Shaping a nanobody against the CSF-1 receptor

The target is an Ig-like C2-type domain of the human macrophage colony-stimulating factor 1 receptor. The site lies mostly on beta strands, with a few loop residues alongside.

Target sequence: AYLNLSSEQNLIQEVTVGEGLNLKVMVEAYPGLQGFNWTYLGPFSDHQPEPKLANATTKDTYRHTFTLSLPRLKPSEAGRYSFLARNPGGWRALTFELTLR

Starting nanobody: QVQLVESGGGLVQPGGSLRLSCAASGFISDINLTAWFRQAPGKEREGVSWLIDPGGTTTYVDSVKDRFTISRHNANNTVYLQMNMLKPEDTAIYYCAADNLSLVVTQGREADYWGQGTQVTVSS

Predicted structure:
């Protein structure tokens, strides 16, 4: 079994209030995923991302791209976001940190 | 250091219920993911349920959805797995695992902390 997460983006990013941005994680998994989550870890709010801001594009059975869209960044949406994916062998997470300019 | 101790396993008839406990001790302030895994004889270990803080998000694999419930009791730093309507195929060693998702990484990683496991046997 394998589960690999990666991103072409810098995991630590300076961001500007009012701009849009997307966080993207590429996943290779065998066997296929049992589940995944985007979680906001704070510190500026206890609100979680609404499900409508997340999507997945499947390249094949074992490769997916997961995107969290923040179309108009609020100050309360800065901070850390974690993507967690799971398959039979375990789980992996990848964490982004968004710092305000 | 974080230590995890599972309890509550045992022998139960099909259709019965058990509640597993995962008591955490040590320096636990940064733990924001707790999960249950299980390993049946001759099979690979598989994830069962996850609890993610903040927000209290819970998820489950399809095979246990609507039968198992993960929950946290903050007063005693314990995470529970309530298992209802147990089936023989739920027979396994159940493990608690925990991690801090706030760490920045360049690639994914497995959980840092694991318990010793507790046996659940569902048999008539």
């Amino acid at each position: 079994a394998y589960l690999n997460l990666s991103s072409e983006q810098n995991l630590i990013q300076e961001v500007t209030v009012g701009e849009g941005l997307n966080l993207k994680v590429m996943v290779e998994a065998y066997p296929g995923l049992q589940g995944f989550n985007w979680t906001y870890l704070g510190p500026f709010s206890d609100h979680q991302p609404e499900p409508k801001l997340a999507n997945a594009t499947t390249k094949d059975t074992y490769r997916h791209t997961f995107t969290l869209s923040l179309p108009r960044l609020k100050p309360s949406e800065a901070g850390r976001y974690s993507f967690l994916a799971r398959n039979p062998g375990g789980w992996r997470a990848l964490t982004f940190e968004l710092t305000l300019r | 250091q974080v230590q995890l101790v599972e309890s509550g396993g045992g022998l139960v008839q099909p259709g019965g219920s058990l509640r597993l406990s995962c008591a955490a001790s040590g320096f636990i302030s940064d733990i924001n993911l707790t999960a249950w895994f299980r390993q049946a004889p001759g099979k690979e270990r598989e994830g069962v349920s996850w609890l993610i803080d903040p927000g209290g998000t819970t998820t489950y694999v399809d095979s246990v959805k609507d039968r198992f419930t993960i929950s946290r009791h903050n007063a005693n730093n314990t995470v529970y797995l309530q298992m209802n309507m147990l089936k023989p195929e739920d027979t396994a060693i159940y493990y608690c695992a925990a991690d801090n998702l706030s760490l920045v990484v360049t690639q994914g990683r497995e959980a840092d902390y694991w318990g010793q496991g507790t046996q659940v046997t569902v048999s008539s």

All structures and binding effects described here are predicted by computation, and none is measured at the bench. Numbering runs sequentially along each chain, without an antibody scheme. Every mutation is in the binder, and each variant is built on and compared with the incumbent, the best design so far.

What happens with N32L in CDR1 and V105I in CDR3? Asn32 grazes target Leu41, while Val105 brushes target Leu11 and Ala93 through Thr95.

Result: Predicted binding is reduced, and the starting design stays. No reliable pose emerges to show which mutation is responsible.

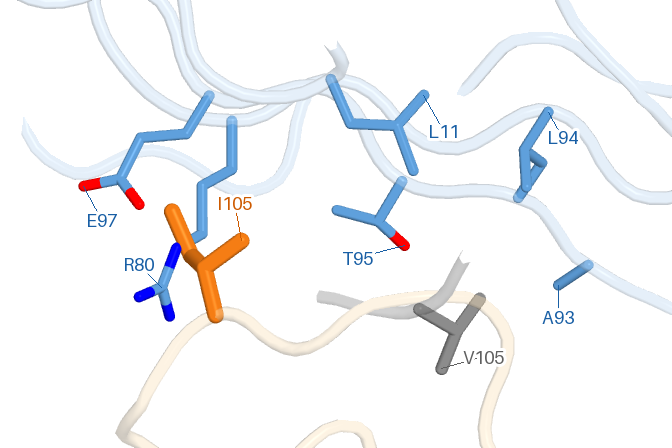
V105I, overlaid on the earlier pose near target Leu11, Leu94 and Thr95, with the old side chain gray, the new one orange and target residues blue. Only one of the repeated predictions is pictured each time, with dashes for its possible hydrogen bonds; the discussion ignores those that don't recur across predictions.

In CDR3, Ala111 rests against target Trp91. How does the larger side chain of A111I fare?

Result: It comes out behind in the prediction. The pose is uncertain, but a branched side chain may be too bulky beside the indole ring.

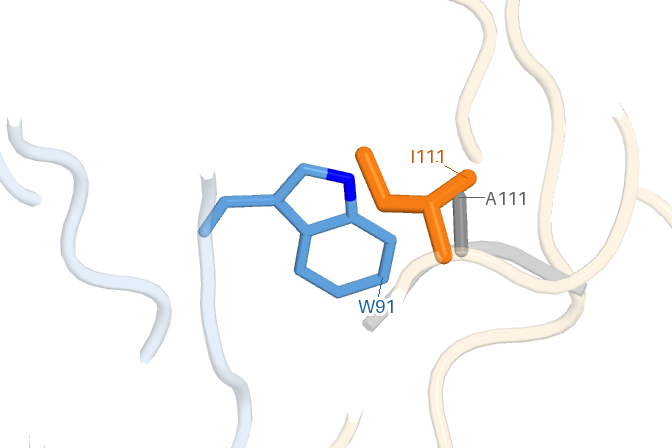
A111I, overlaid on the earlier pose beside target Trp91.

Val104 in CDR3 packs against target Leu11 and Ile12. What if V104G removes that side chain?

Result: Predicted binding is improved, and this variant becomes the incumbent. The pose shifts, and Gly104 forms a backbone-to-backbone hydrogen bond with target Thr95. Binder Leu103 takes up the packing on target Leu11, and neighboring hydrogen bonds rearrange. Glycine probably lets the loop lie closer to the target strand.

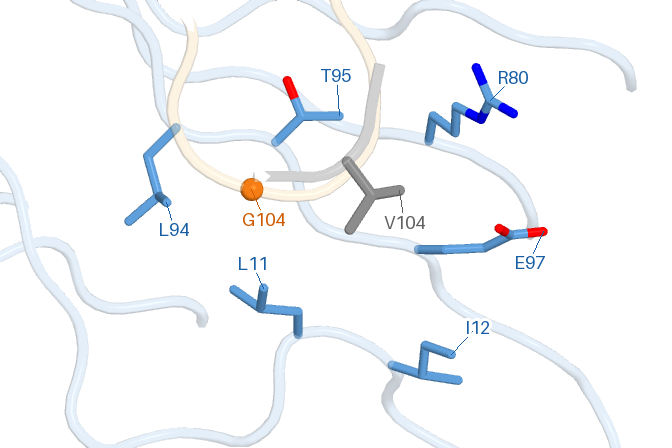
V104G with target Leu11, Ile12 and Thr95.

How about L33T with I52L? Leu33 in CDR1 lies against target Trp91, and Ile52 in CDR2 against target Thr39 and Leu84.

Result: The predicted loss is large, with no dependable pose. Small, polar threonine may cover the tryptophan poorly, though either mutation could be responsible.

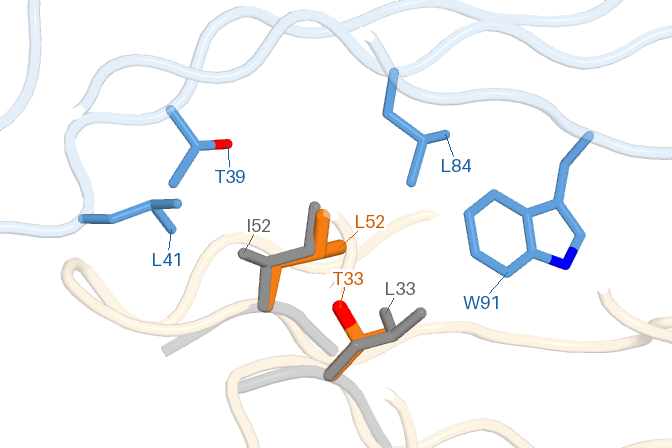
I52L and L33T, overlaid on the earlier pose near target Thr39, Leu84 and Trp91.

Ile52 touches target Thr39 and Leu84, while Gly108 in CDR3 bonds backbone to backbone with target Trp91. What do I52P and G108D do?

Result: The pair is predicted to be damaging, and its placement is uncertain. Proline may distort CDR2, or aspartate may put an unpaired charge beside the aromatic ring.

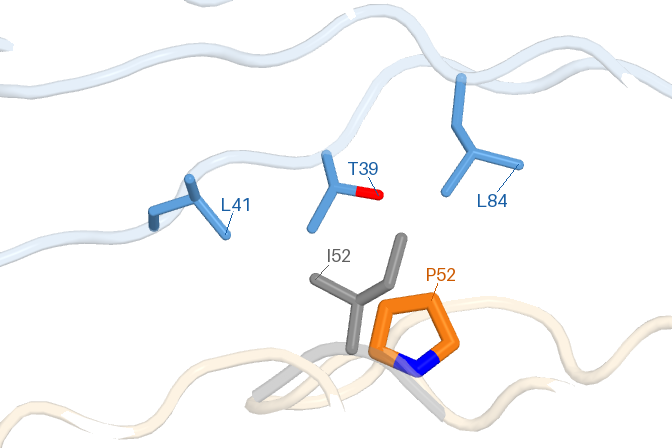
I52P with target Thr39, Leu41 and Leu84.

What follows from P54I and T59R in CDR2? Pro54 contacts target Leu41 and bonds through its backbone to target Gln48. Thr59 hydrogen-bonds to target Arg86.

Result: Predicted binding is sharply reduced, and no clear pose remains. Plausible causes are a looser loop without proline and repulsion between arginines.

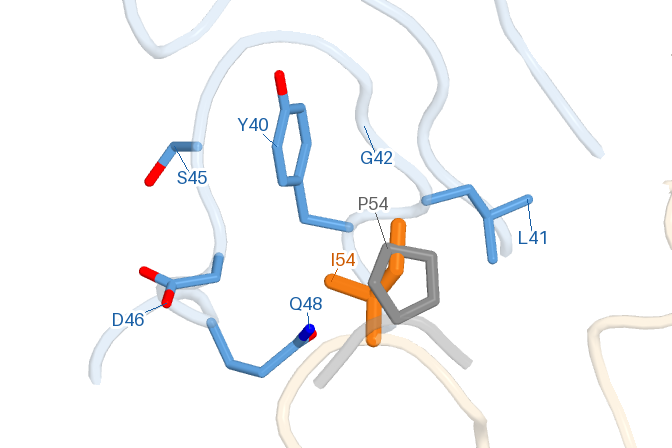
P54I with target Leu41, Asp46 and Gln48.

How do G55T, T59H, N100W and V105K fare together? In CDR2, Gly55 skims target Asp46 and Gln48, and Thr59 bonds to target Arg86. In CDR3, Asn100 just reaches target Arg80, and Val105 grazes target Leu5, Ala93 and Leu94.

Result: The variant falls far behind in the prediction. Every mutation adds bulk, but without a trustworthy pose the cause stays open.

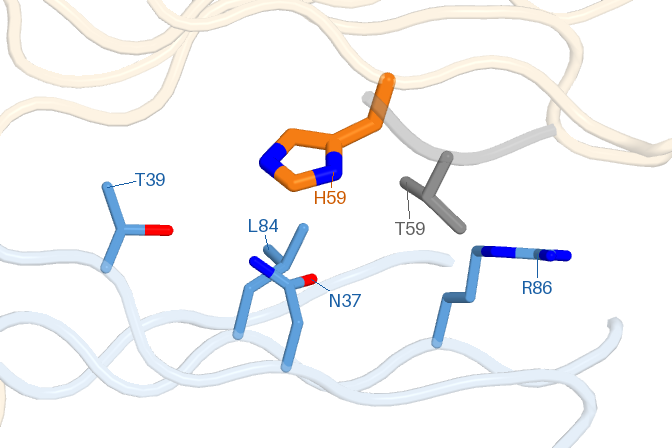
T59H with target Asn37, Leu84 and Arg86.

Thr57 in CDR2 sits on target Asn37 and Thr39, and Leu103 in CDR3 on target Leu11, Ile12, Phe96 and Glu97. What comes of T57I with L103P?

Result: This is a predicted gain, and both mutations are kept. Ile57 only brushes its former partners, and Pro103 packs on target Ile12 alone. Elsewhere, binder Asn32 settles against target Leu41, and both it and the binder's Asn100 backbone bond to target Arg80, although some CDR3 contacts with target Trp91 and Thr95 lapse. Proline may hold the loop in a useful shape, but its contribution is not isolated.

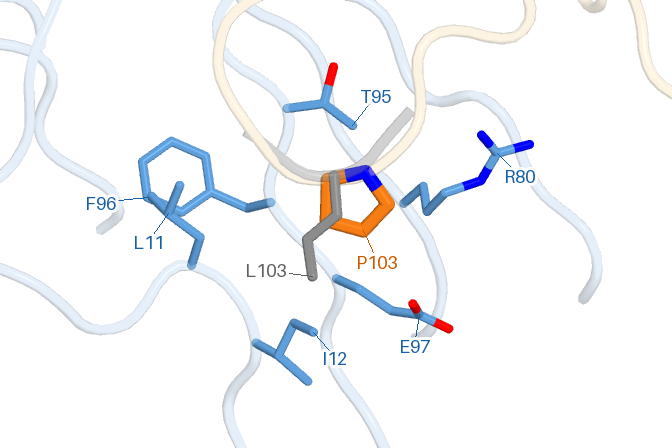
L103P with target Leu11, Ile12, Phe96 and Glu97.

What about N32D, D99I, S102R and Q107E? Asn32 touches target Leu41 and bonds to target Arg80. In CDR3, Asp99 has no steady partner, Ser102 skims target Arg80 and Thr95, and Gln107 leans on target Arg92.

Result: The set is predicted to be advantageous and is carried forward. Asp32 keeps its packing and forms a salt bridge with target Arg80, while Ile99 grazes target Trp91. Arg102 and Glu107 retain their predecessors' contacts. Charge pairing may outweigh the loss of backbone bonds to target Gln48 and Arg80 and of binder Thr106 packing.

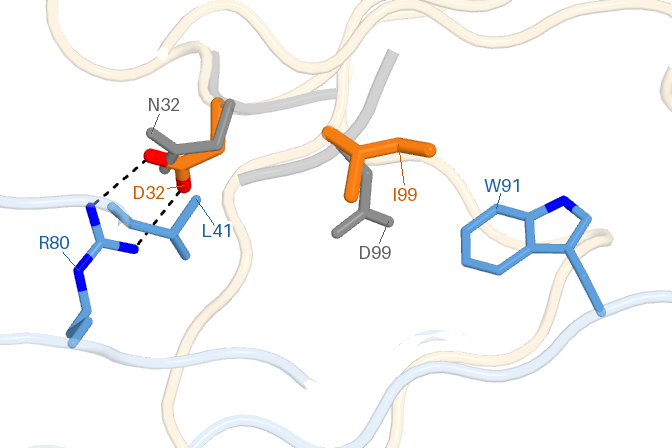
N32D and D99I with target Leu41, Arg80 and Trp91.

Trp50 in CDR2 presses on target Trp91. Leu101 in CDR3 contacts target Leu41 and bonds through its backbone to target Arg80. Where do W50L and L101S lead?

Result: Predicted binding is greatly reduced. Leu50 reaches target Leu84 and Trp91, and Ser101 keeps the backbone bond but loses the packing. Both smaller side chains probably bury less nonpolar surface.

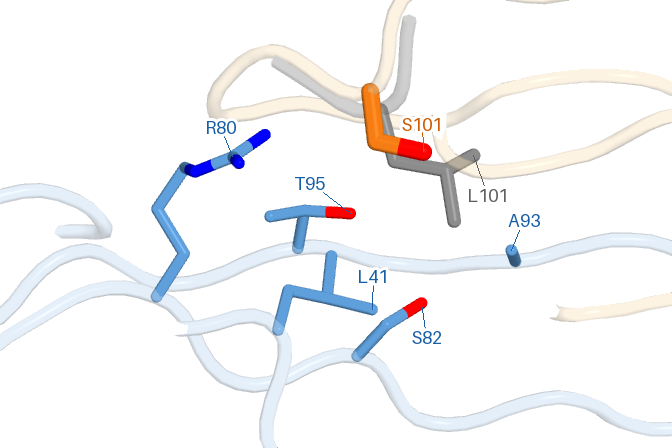
L101S with target Leu41, Arg80 and Ser82.

What is the effect of I52G with G108Q? Ile52 still lies on target Thr39 and Leu84, and Gly108 pairs with the backbone of target Trp91.

Result: The variant comes out ahead in the prediction and takes over as incumbent. Gly52 makes no steady contact. Gln108 preserves the backbone pairing, adds hydrogen bonding to the backbone of target Trp91 and packs on target Gly90 and Trp91. Binder Thr106 also returns to that tryptophan. Enclosing it more fully may compensate for the missing isoleucine.

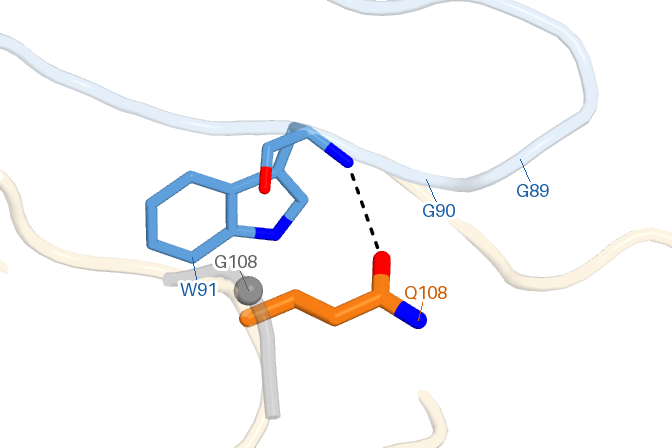
G108Q with target Gly89, Gly90 and Trp91.

Asp32 touches target Leu41 and pairs with target Arg80, while Glu107 rests on target Arg92. How do D32P and E107R fare?

Result: They are predicted to be severely damaging, leaving no reliable pose. Both remove an acid facing a target arginine, and E107R substitutes a positive charge, so electrostatics is a likely cause.

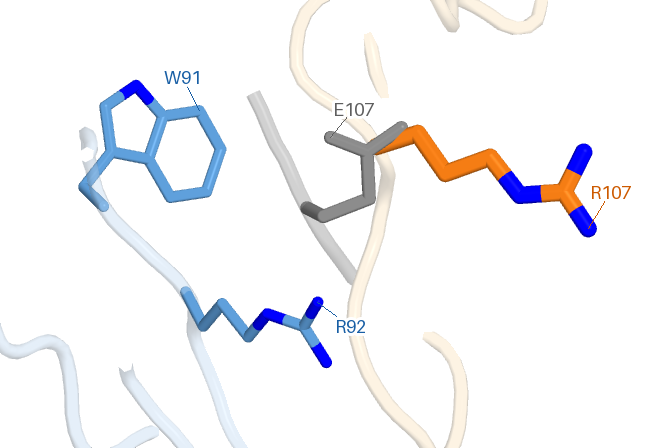
E107R, overlaid on the earlier pose near target Trp91 and Arg92.

What does D32Q do alone, replacing the acid beside target Leu41 and Arg80 with a longer, neutral amide?

Result: Predicted binding is reduced. Gln32 still packs on target Leu41, but the salt bridge disappears, as does binder Ile57 packing on target Asn37. Binder Asn100 gains a hydrogen bond to target Arg80, apparently too little to replace the charge pair.

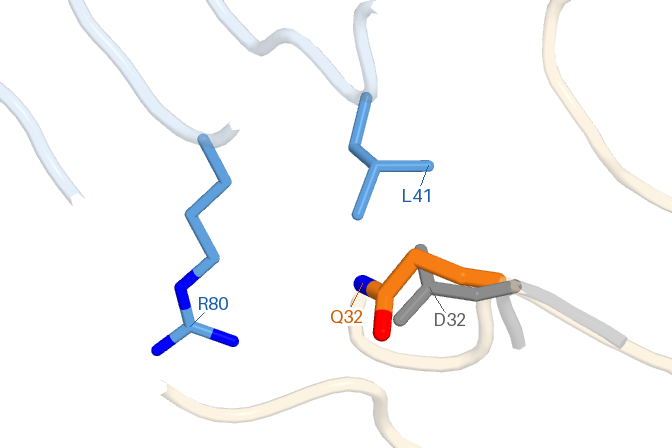
D32Q with target Leu41 and Arg80.

Leu33 covers part of target Trp91, and Arg102 lightly touches target Arg80 and Thr95. What happens with L33P and R102S?

Result: A large predicted loss follows. The pose shifts, Pro33 has no stable contact, and binder Asp32 slips off target Leu41. Ser102 touches much what arginine does, which makes proline the likelier cause without proving it.

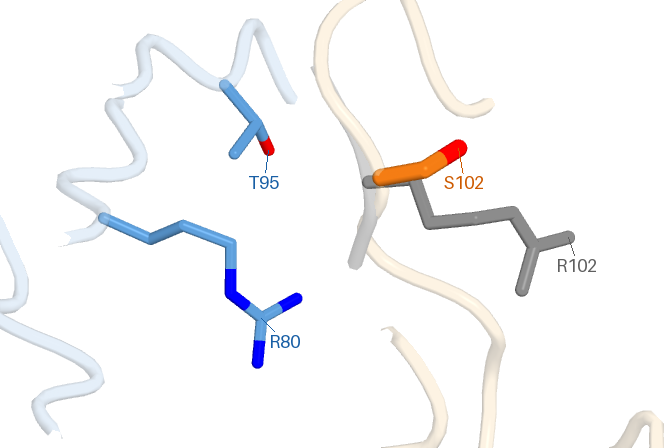
R102S with target Arg80 and Thr95.

How about D32H with W50D? Asp32 engages target Leu41 and Arg80, and Trp50 lies against target Trp91.

Result: This variant trails the incumbent in the prediction. His32 keeps the packing without the salt bridge. Asp50 touches and hydrogen-bonds to target Trp91, which seemingly cannot offset the lost charge pair and aromatic surface.

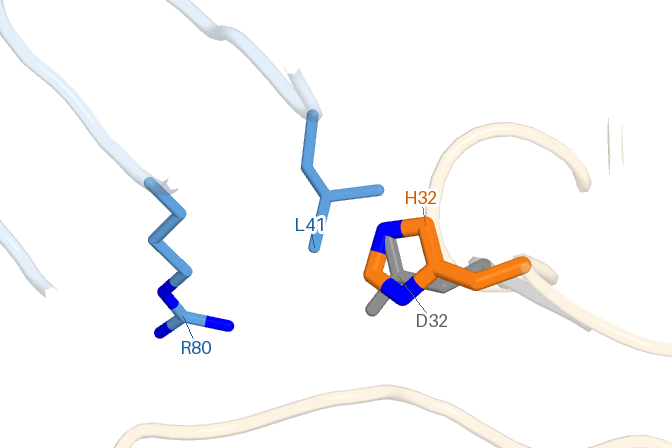
D32H with target Leu41 and Arg80.

Binder Leu33 and Trp50 both pack against target Trp91. What if L33F and W50M change which of them is aromatic?

Result: Predicted binding is much reduced. Met50 contacts target Leu84 and Trp91, but Phe33 merely grazes target Leu84, and binder Gln108 loses its added hydrogen bond. Shape probably matters here as well as hydrophobicity.

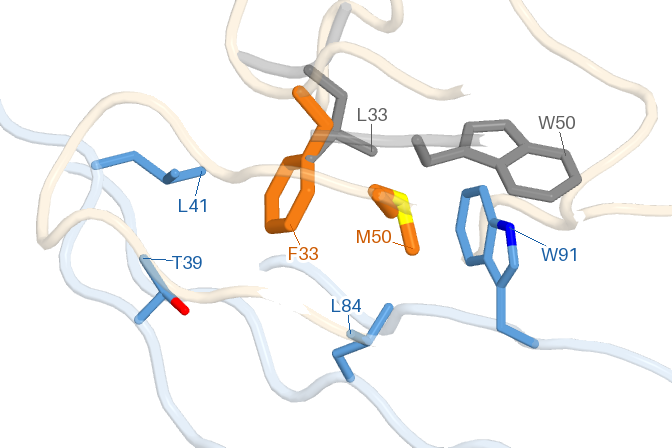
W50M and L33F with target Leu84 and Trp91.

In CDR3, Pro103 rests on target Ile12, and Gly104 pairs with the backbone of target Thr95. Where do P103N and G104Q lead?

Result: The variant comes out far behind in the prediction, and its pose is uncertain. The proline and glycine may together shape the loop to fit the target strand, but their effects cannot be separated here.

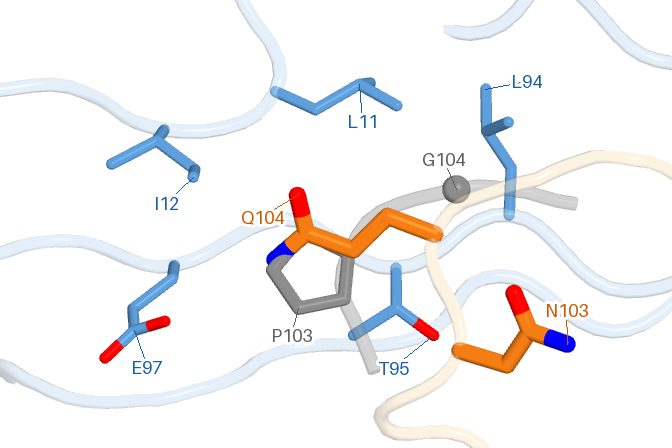
G104Q and P103N with target Leu11, Ile12 and Thr95.

What comes of L33I and D53V? Leu33 sits on target Trp91, while Asp53 in CDR2 has no lasting target contact.

Result: Predicted binding is improved, and both mutations are kept. Ile33 stays on target Trp91, and Val53 brushes target Thr39 and Leu41. Binder Ile57 leaves target Asn37 and, along with binder Ile99, packs on the tryptophan, while the binder's Gly55 backbone bonds to target Asn37. A snugger nonpolar cluster may explain the gain, though neither mutation is tested alone.

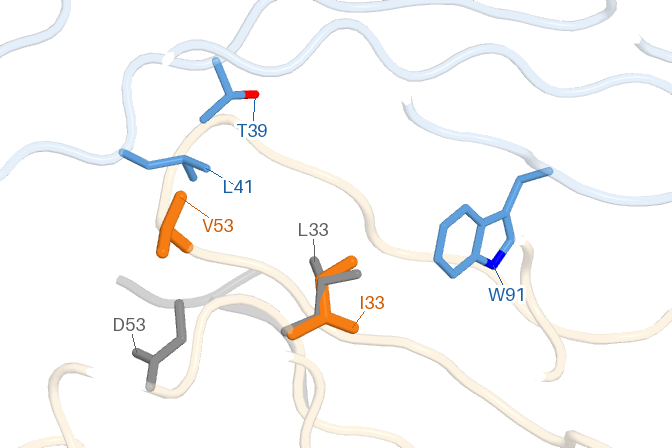
L33I and D53V with target Thr39, Leu41 and Trp91.

This variant is the best overall, far ahead of the start in predicted binding and with a confidently modelled interface. It carries N32D, L33I, I52G, D53V, T57I, D99I, S102R, L103P, V104G, Q107E and G108Q.

Final nanobody: QVQLVESGGGLVQPGGSLRLSCAASGFISDIDITAWFRQAPGKEREGVSWLGVPGGITTYVDSVKDRFTISRHNANNTVYLQMNMLKPEDTAIYYCAAINLRPGVTEQREADYWGQGTQVTVSS

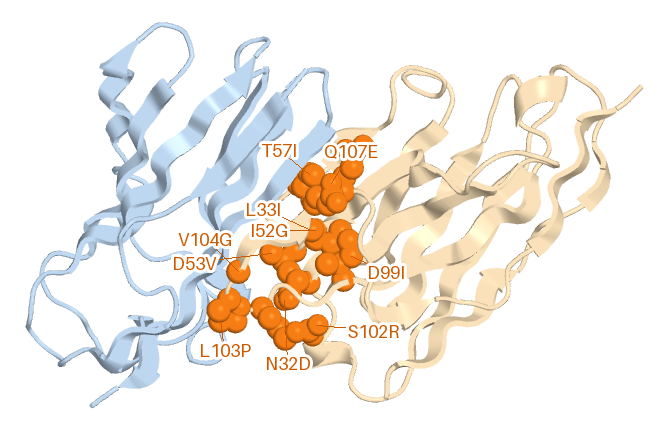
The final complex, with the target pale blue, the binder pale orange and the side chains that differ from the start as orange spheres.

What, then, does this target want from a binder? The predictions favor enclosing target Trp91 with all three CDRs: leucine or isoleucine at binder position 33, tryptophan at 50, isoleucines at 57 and 99, threonine at 106 and glutamine at 108. They also favor acids opposite the target's arginines, with binder Asp32 facing target Arg80 and binder Glu107 facing target Arg92, though only the first pair is probed by a lone mutation. Binder Leu101 supplies nonpolar packing on target Leu41, and binder Pro103 on target Ile12. The CDR3 backbone runs along a target strand, with binder Gly104, Thr106 and Gln108 bonding to target Thr95, Ala93 and Trp91 respectively.

The predictions disfavor losing the acid at binder position 32 and adding bulk at 111. With less certainty, because these mutations come in combination, they also disfavor threonine, proline or phenylalanine at 33, smaller side chains at 50 or 101, arginine at 59 or 107, and replacing the proline and glycine at 103 and 104.